Interviewer: The target is a GCN5-related N-acetyltransferase from Paenibacillus: MDKRNIQTGPSSFYIEDNGKKVAEISYSPQGNGVISIDHTYISPGLRGQGIADELVRKVIGYAREENLKIIPACSYAGHYFDKNLDDRALLHK

The starting antibody Fv, numbered sequentially along each chain, is: VH: QVQLVQSGAEVKKPGASVKVSCKASGYTDTYGIIHWVRQAPGQGLEWMGYILQKNGFEKYNEKFKGKATMTSDTSASTAYMELSSLRSDDTAVYYCAREDDPFNMVLDYWGQGTTVTVSS VL: DIVMTQSPSTLSASVGDRVTITCKASQSDIITVAWYQQKPGKAPKLLISDTDILESGVPSRFSGSGSGTEFTLTISSLQPDDFATYFCQQEFTIPLTFGQGTKLEIK

Predicted structure:
Amino acid sequence: MDKRNIQTGPSSFYIEDNGKKVAEISYSPQGNGVISIDHTYISPGLRGQGIADELVRKVIGYAREENLKIIPACSYAGHYFDKNLDDRALLHK
Amino acid sequence: QVQLVQSGAEVKKPGASVKVSCKASGYTDTYGIIHWVRQAPGQGLEWMGYILQKNGFEKYNEKFKGKATMTSDTSASTAYMELSSLRSDDTAVYYCAREDDPFNMVLDYWGQGTTVTVSS
Amino acid sequence: DIVMTQSPSTLSASVGDRVTITCKASQSDIITVAWYQQKPGKAPKLLISDTDILESGVPSRFSGSGSGTEFTLTISSLQPDDFATYFCQQEFTIPLTFGQGTKLEIK
Repeated sequence: MDKRNIQTGPSSFYIEDNGKKVAEISYSPQGNGVISIDHTYISPGLRGQGIADELVRKVIGYAREENLKIIPACSYAGHYFDKNLDDRALLHK
Repeated sequence: QVQLVQSGAEVKKPGASVKVSCKASGYTDTYGIIHWVRQAPGQGLEWMGYILQKNGFEKYNEKFKGKATMTSDTSASTAYMELSSLRSDDTAVYYCAREDDPFNMVLDYWGQGTTVTVSS
Repeated sequence: DIVMTQSPSTLSASVGDRVTITCKASQSDIITVAWYQQKPGKAPKLLISDTDILESGVPSRFSGSGSGTEFTLTISSLQPDDFATYFCQQEFTIPLTFGQGTKLEIK
């Protein structure tokens, strides 16, 4: 069971532990219904637990709800879309 | 292992332009991000922007918009940064640098730097 | 933009000294910083990422710490090879920003 408390920021989704951000995905509007995923942060102690994929999926869910396309502007996001073919429909050209 | 090799030093007159190259070698991620960093003589480091090599997405520090243009040639594993309308205060060493860790924006690998001198 | 302010700007110390360089962020939501060493005529070299993670091949006399707005680089026993300029960088948000540098001079 995955009970991560992913919180919503103004242009991010993040996880806090004891008041400190320990994971965050950041995105930016690019105009014309496009957002870029600019950074994916996972604190060293949390890496390898699937948290980064969950954060990318949060942005994907947001993009689907808002009818947006995504530019993967960080290496993790790029890798995510390479391995998750069904989500590639959201990629901006 | 990973190596970034930049083009050689350039001496230019005011008003000219210059294009600096940065060739990556070694085994690198296909979504490599190449950053450009400026260091004026005796000064600190200034981040200019980055280009994501695979899709060509560019992000500029606002200070350098209109001055710098970043491009990449994925087939040659080479990124470029062009400076236009050169002025004497564009004299600096220009570095390319690459991230290795997907979870922070840390510059693990640096090119040797390209000295651009702008003088009349 | 997040301004990173280093202190001191210049530091003179002897071989064997413990040296501390401080980096202060203009905003409190910075999660982590990186530290770089630069010798004259050379590109910067990454020493520490994520505030306190030593990069491979970096001597253990280097360490990083800090949180919130204040971060430090410590050299526990200064060696002659440590003469250089040191830069902090906030590694979390665009535009990336560096401290102005601390020049470490060995007496």

All structures and changes in binding here are computed, not measured.

VH Y31 rests against target G78 and D82, and VH F57 against target Q30, S36, I71 and A73. Good or bad for binding: Y to F at VH position 31 with F to L at VH position 57?

Designer: Very bad, by prediction. No reliable pose emerges, so contacts cannot show whether the lost hydroxyl or the lost ring matters more.

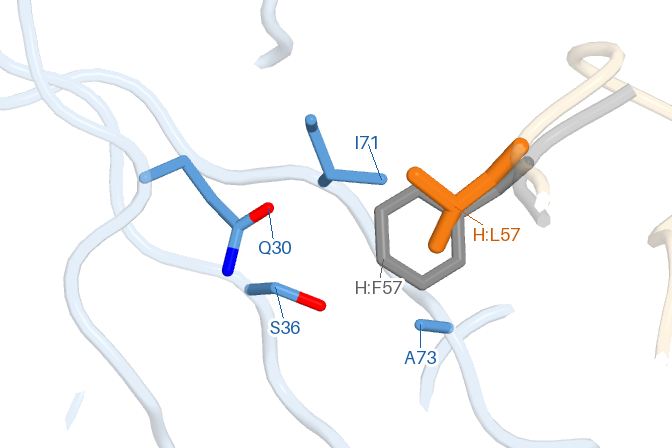
F to L at VH position 57, with the old side chain gray, the new one orange, and target Q30, S36, I71 and A73 blue. Each close-up shows one of several predicted models, with close polar atoms joined by dashes; the text follows the consensus of the predictions, so the two can differ.

Interviewer: The next variant pairs F to L at VH position 57 with M to I at VH position 105, where methionine touches target H39. Does it bind better or worse than the start?

Designer: Far worse; predicted binding drops, again without a dependable pose. Both variants share VH L57, which suggests that leucine cannot cover the ring's broad patch, though neither isolates it.

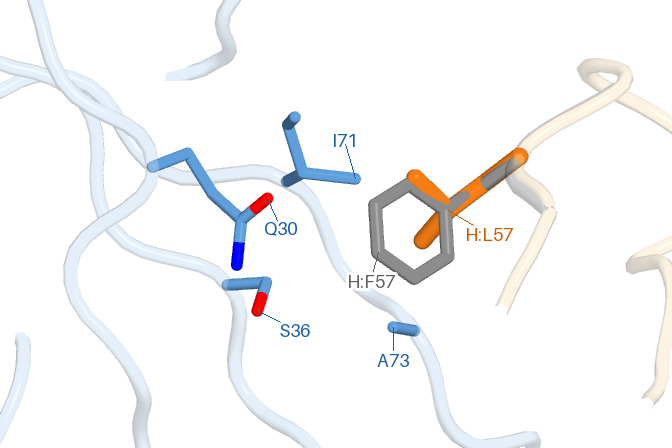
F to L at VH position 57, beside target Q30, S36, I71 and A73.

Interviewer: VH L52, in CDR-H2, lies against target A73. Should L to M at position 52 go into affinity maturation?

Designer: Optional; predicted binding seems unaffected, so leucine stays. Methionine reaches target C74 as well as A73, and VH K54 gains a salt bridge to target D82, with no evident net benefit.

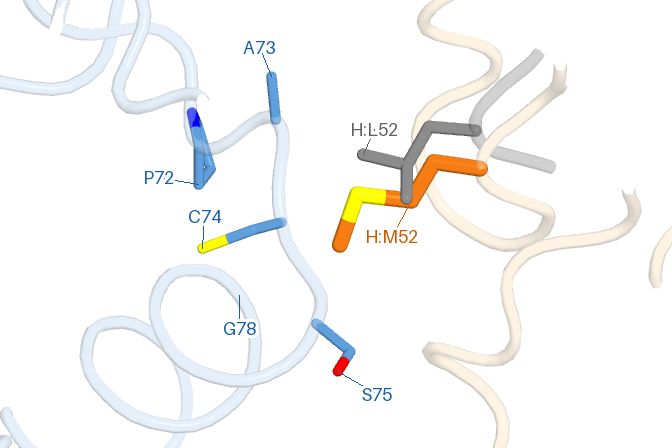
L to M at VH position 52, near target A73 and C74.

Interviewer: VH D29, in CDR-H1, touches and hydrogen-bonds to target H79. Does D to F at position 29 make a better binder?

Designer: No, they are predicted to be on par, and aspartate stays. Phenylalanine finds no lasting contact, and the pose shifts. VH K54 pairs with target D82, while VH F103 gains target Y41 and a backbone hydrogen bond to target H39. VH Y31 leaves target D82, and VH D101 loses its salt bridge to target R47. The gains and losses may cancel.

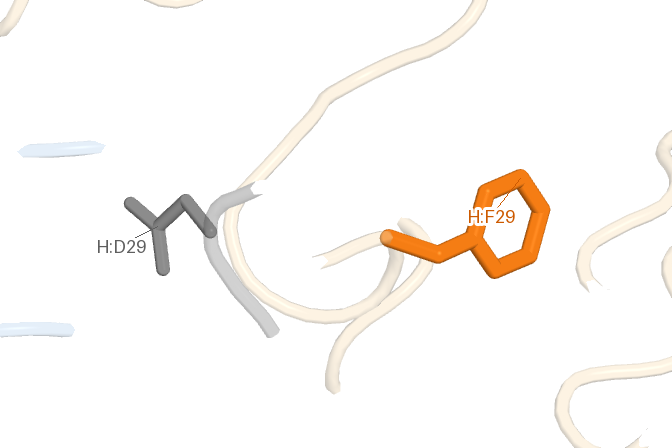
D to F at VH position 29, with no target residue near enough to draw.

Interviewer: VH Y50 hydrogen-bonds to the backbone of target A73, the residue VH L52 touches. Good or bad: Y to H at VH position 50 with L to K at VH position 52?

Designer: Bad; modelled binding falls, and the pose is uncertain. Histidine may be too short for that bond, or lysine's charge may suit the nonpolar alanine poorly.

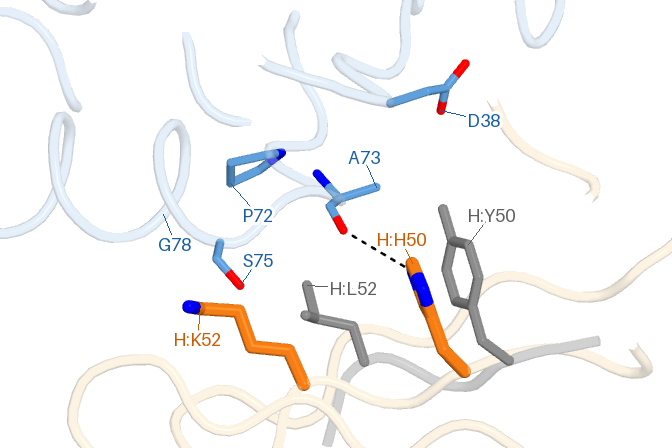
Y to H at VH position 50 and L to K at VH position 52, near target D38, P72 and A73.

Interviewer: I'm deciding whether to order L to I at VH position 52, again facing target A73. Better or worse?

Designer: Better; predicted binding improves, making this the best design so far. Isoleucine still meets target A73, and VH K54 bridges to target D82. VH Y31, D101 and P102 lose their hold on target D82, R47 and Y76, respectively. That new bridge also appears in the neutral variants, so the gain may instead reflect how the stiffer, beta-branched side chain fits.

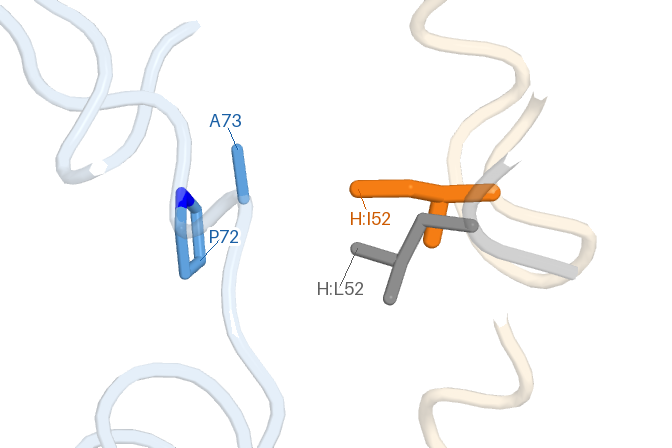
L to I at VH position 52, beside target P72 and A73.

Interviewer: VH F57 covers target Q30, S36, I71 and A73, while VL I94 has no stable contact. Should F to Y at VH position 57 and I to Y at VL position 94 go forward?

Designer: No; together they seem to undermine predicted binding. VH Y57 keeps only target I71 and A73, and VL Y94 grazes target D38. VH I33, Y50 and D101 gain contacts with target S75, A73 and R47, apparently without compensating. The hydroxyl at VH position 57 may displace the ring.

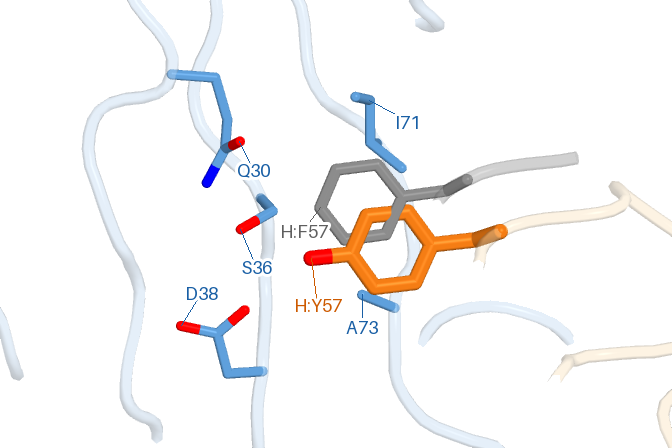
F to Y at VH position 57, near target Q30, S36, I71 and A73.

Interviewer: VH F103, in CDR-H3, sits among target T40, Y41, I42, R47, A52 and Y76, with a backbone hydrogen bond to target H39. VL I31 touches target Y41. Does F to G at VH position 103 with I to V at VL position 31 beat the best design so far?

Designer: No, it is predicted to be a much poorer binder, with no trustworthy pose. Glycine probably leaves the ring's pocket empty, although the smaller valine could contribute.

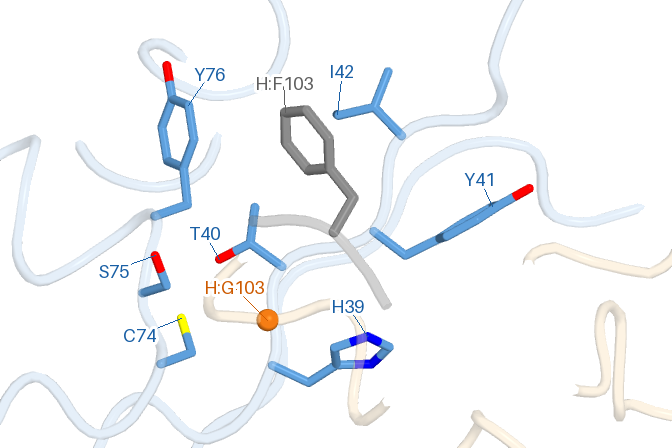
F to G at VH position 103, near target H39, T40, Y41, I42 and Y76.

Interviewer: Take those same two phenylalanine sites. Good or bad: F to Y at VH position 57 with F to L at VH position 103?

Designer: Very bad in the prediction, and the pose is unresolved. Leucine is hydrophobic but may not fill a space suited to a flat ring. Its effect cannot be separated from the tyrosine's.

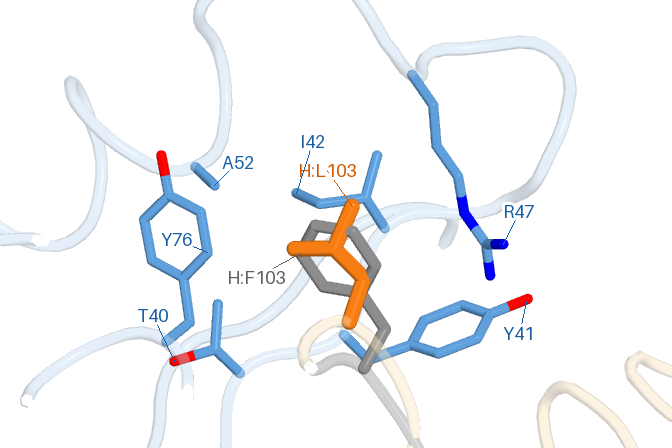
F to L at VH position 103, among target T40, I42, R47 and Y76.

Interviewer: VH P102 only brushes target T40, S75 and Y76, and VL I94 holds nothing steadily. Is binding better or worse with P to Q at VH position 102 and I to Y at VL position 94?

Designer: Better; computed binding improves, and both join VH I52 in the best design so far. Glutamine skims target S75, tyrosine skims target D38, and VH Y31 gains target C74. These contacts explain little, though removing proline may let the loop settle differently.

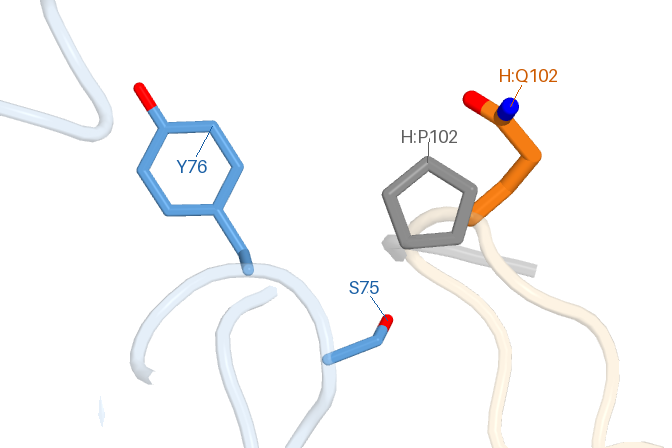
P to Q at VH position 102, beside target S75 and Y76.

Interviewer: VH Y31 now hydrogen-bonds to the backbone of target P72 and lies along target P72, C74, S75 and G78. VH F103 occupies its pocket. Should Y to S at VH position 31 and F to G at VH position 103 go into maturation?

Designer: No; they seem to undermine predicted binding severely. No convincing pose remains, plausibly because two large aromatic surfaces disappear at once.

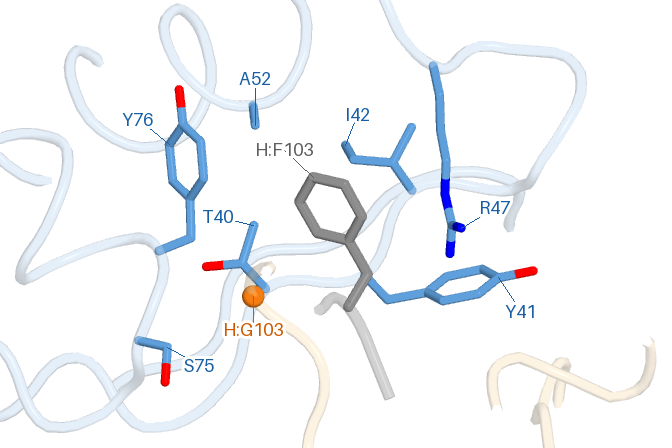
F to G at VH position 103, among target T40, I42, R47 and Y76.

Interviewer: VL D50, in CDR-L2, forms a salt bridge with target R47, hydrogen-bonds to target Y41 and touches target P44. Is the version with D to G at position 50 a better binder?

Designer: No, it is expected to be far poorer. Glycine only grazes target P44 and R47, and VH Y31 loses target C74. This mutation stands alone, so the position clearly matters to the prediction, probably because its carboxylate both complements the arginine and accepts the tyrosine's hydrogen bond.

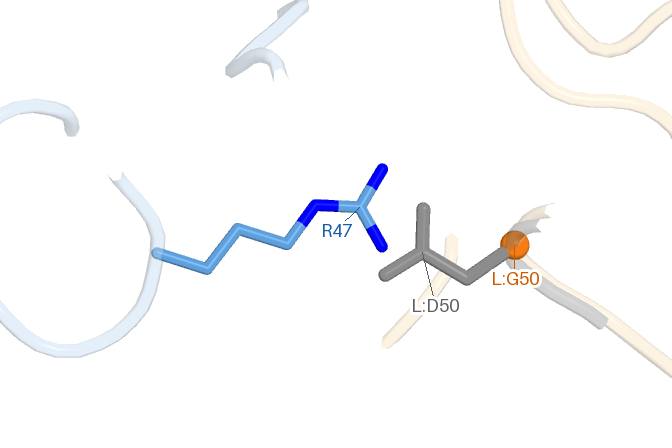
D to G at VL position 50, beside target R47.

Interviewer: Good or bad: F to R at VH position 103, in the pocket by target I42 and R47, with I to E at VL position 31, against target Y41?

Designer: Bad; predicted binding weakens. Arginine makes no steady contact, perhaps because a largely nonpolar pocket bordered by target R47 disfavors positive charge. Glutamate keeps target Y41 and hydrogen-bonds to target H39, but may be repelled by nearby target E24. VH D100 gains a backbone hydrogen bond to target S75, while VH Y31 and VL D50 lose target C74 and P44.

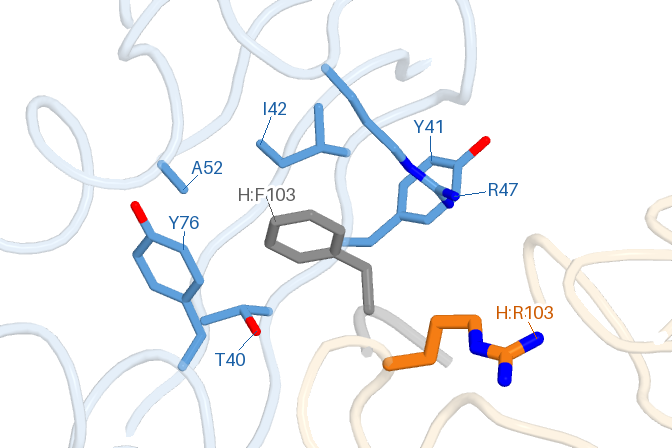
F to R at VH position 103, near target I42, R47, A52 and Y76.

Interviewer: VH D101 now scarcely reaches target S75 and H79, and VL F92 just brushes target E24 and H39. If I order D to H at VH position 101 with F to Y at VL position 92, is binding better or worse?

Designer: Better; modelled binding improves, and both are carried forward. VL Y92 hydrogen-bonds to target K21, while histidine only skims target S75. The added hydroxyl is a plausible cause, but the histidine could also contribute.

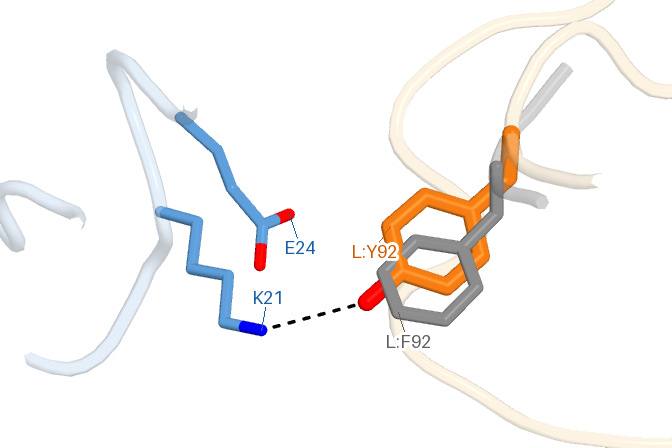
F to Y at VL position 92, near target K21 and E24.

Interviewer: VH I52 still rests on target A73. Should I to G at position 52 go forward?

Designer: No; predicted binding falls sharply. Glycine has no stable contact, VH K54 loses target D82, VL Y92 loses target K21, and VH Y31 leaves target S75. VH T30 and Y31 now engage target D82, but VH D29 brings a like charge close to it. Isoleucine probably braces the surrounding interface.

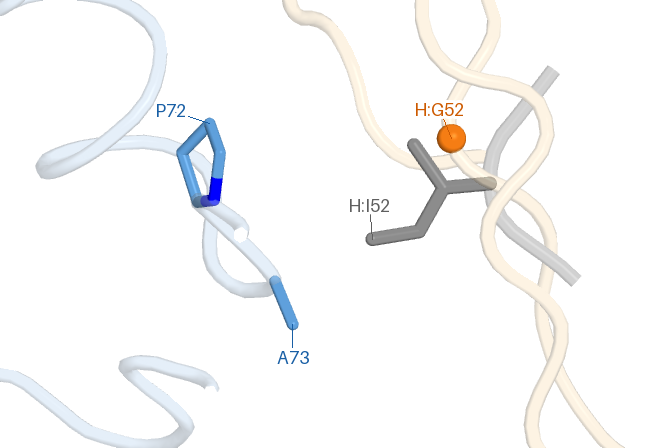
I to G at VH position 52, beside target P72 and A73.

Interviewer: Which design is best overall?

Designer: The one carrying VH I52, H101 and Q102 with VL Y92 and Y94, predicted to bind far better than the start: VH: QVQLVQSGAEVKKPGASVKVSCKASGYTDTYGIIHWVRQAPGQGLEWMGYIIQKNGFEKYNEKFKGKATMTSDTSASTAYMELSSLRSDDTAVYYCAREDHQFNMVLDYWGQGTTVTVSS VL: DIVMTQSPSTLSASVGDRVTITCKASQSDIITVAWYQQKPGKAPKLLISDTDILESGVPSRFSGSGSGTEFTLTISSLQPDDFATYFCQQEYTYPLTFGQGTKLEIK

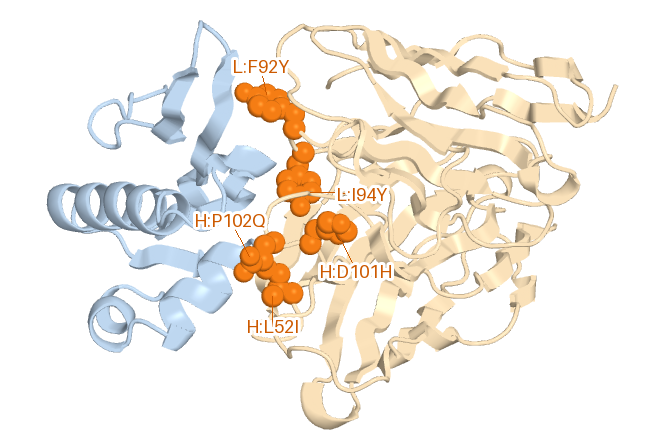
The final complex, with the target pale blue, the binder pale orange and side chains that differ from the start as orange spheres.

Interviewer: What does this target want from a binder?

Designer: The predictions favor isoleucine at VH position 52 against target A73, and aspartate at VL position 50 facing target R47. Single mutations support both. They also favor phenylalanine at VH position 103, in the pocket around target I42 and Y76, and at VH position 57, across target Q30, S36, I71 and A73, plus tyrosine at VH position 31 along target P72 to G78. The evidence for those rings comes only from paired mutations.

The lighter contacts leave room for change: the predictions favor VH Q102 together with VL Y94, and VH H101 together with a VL Y92 that hydrogen-bonds to target K21. They argue against glycine at the anchoring positions, against shrinking or hydroxylating the two phenylalanines and, more tentatively, against positive charge at VH positions 52 and 103.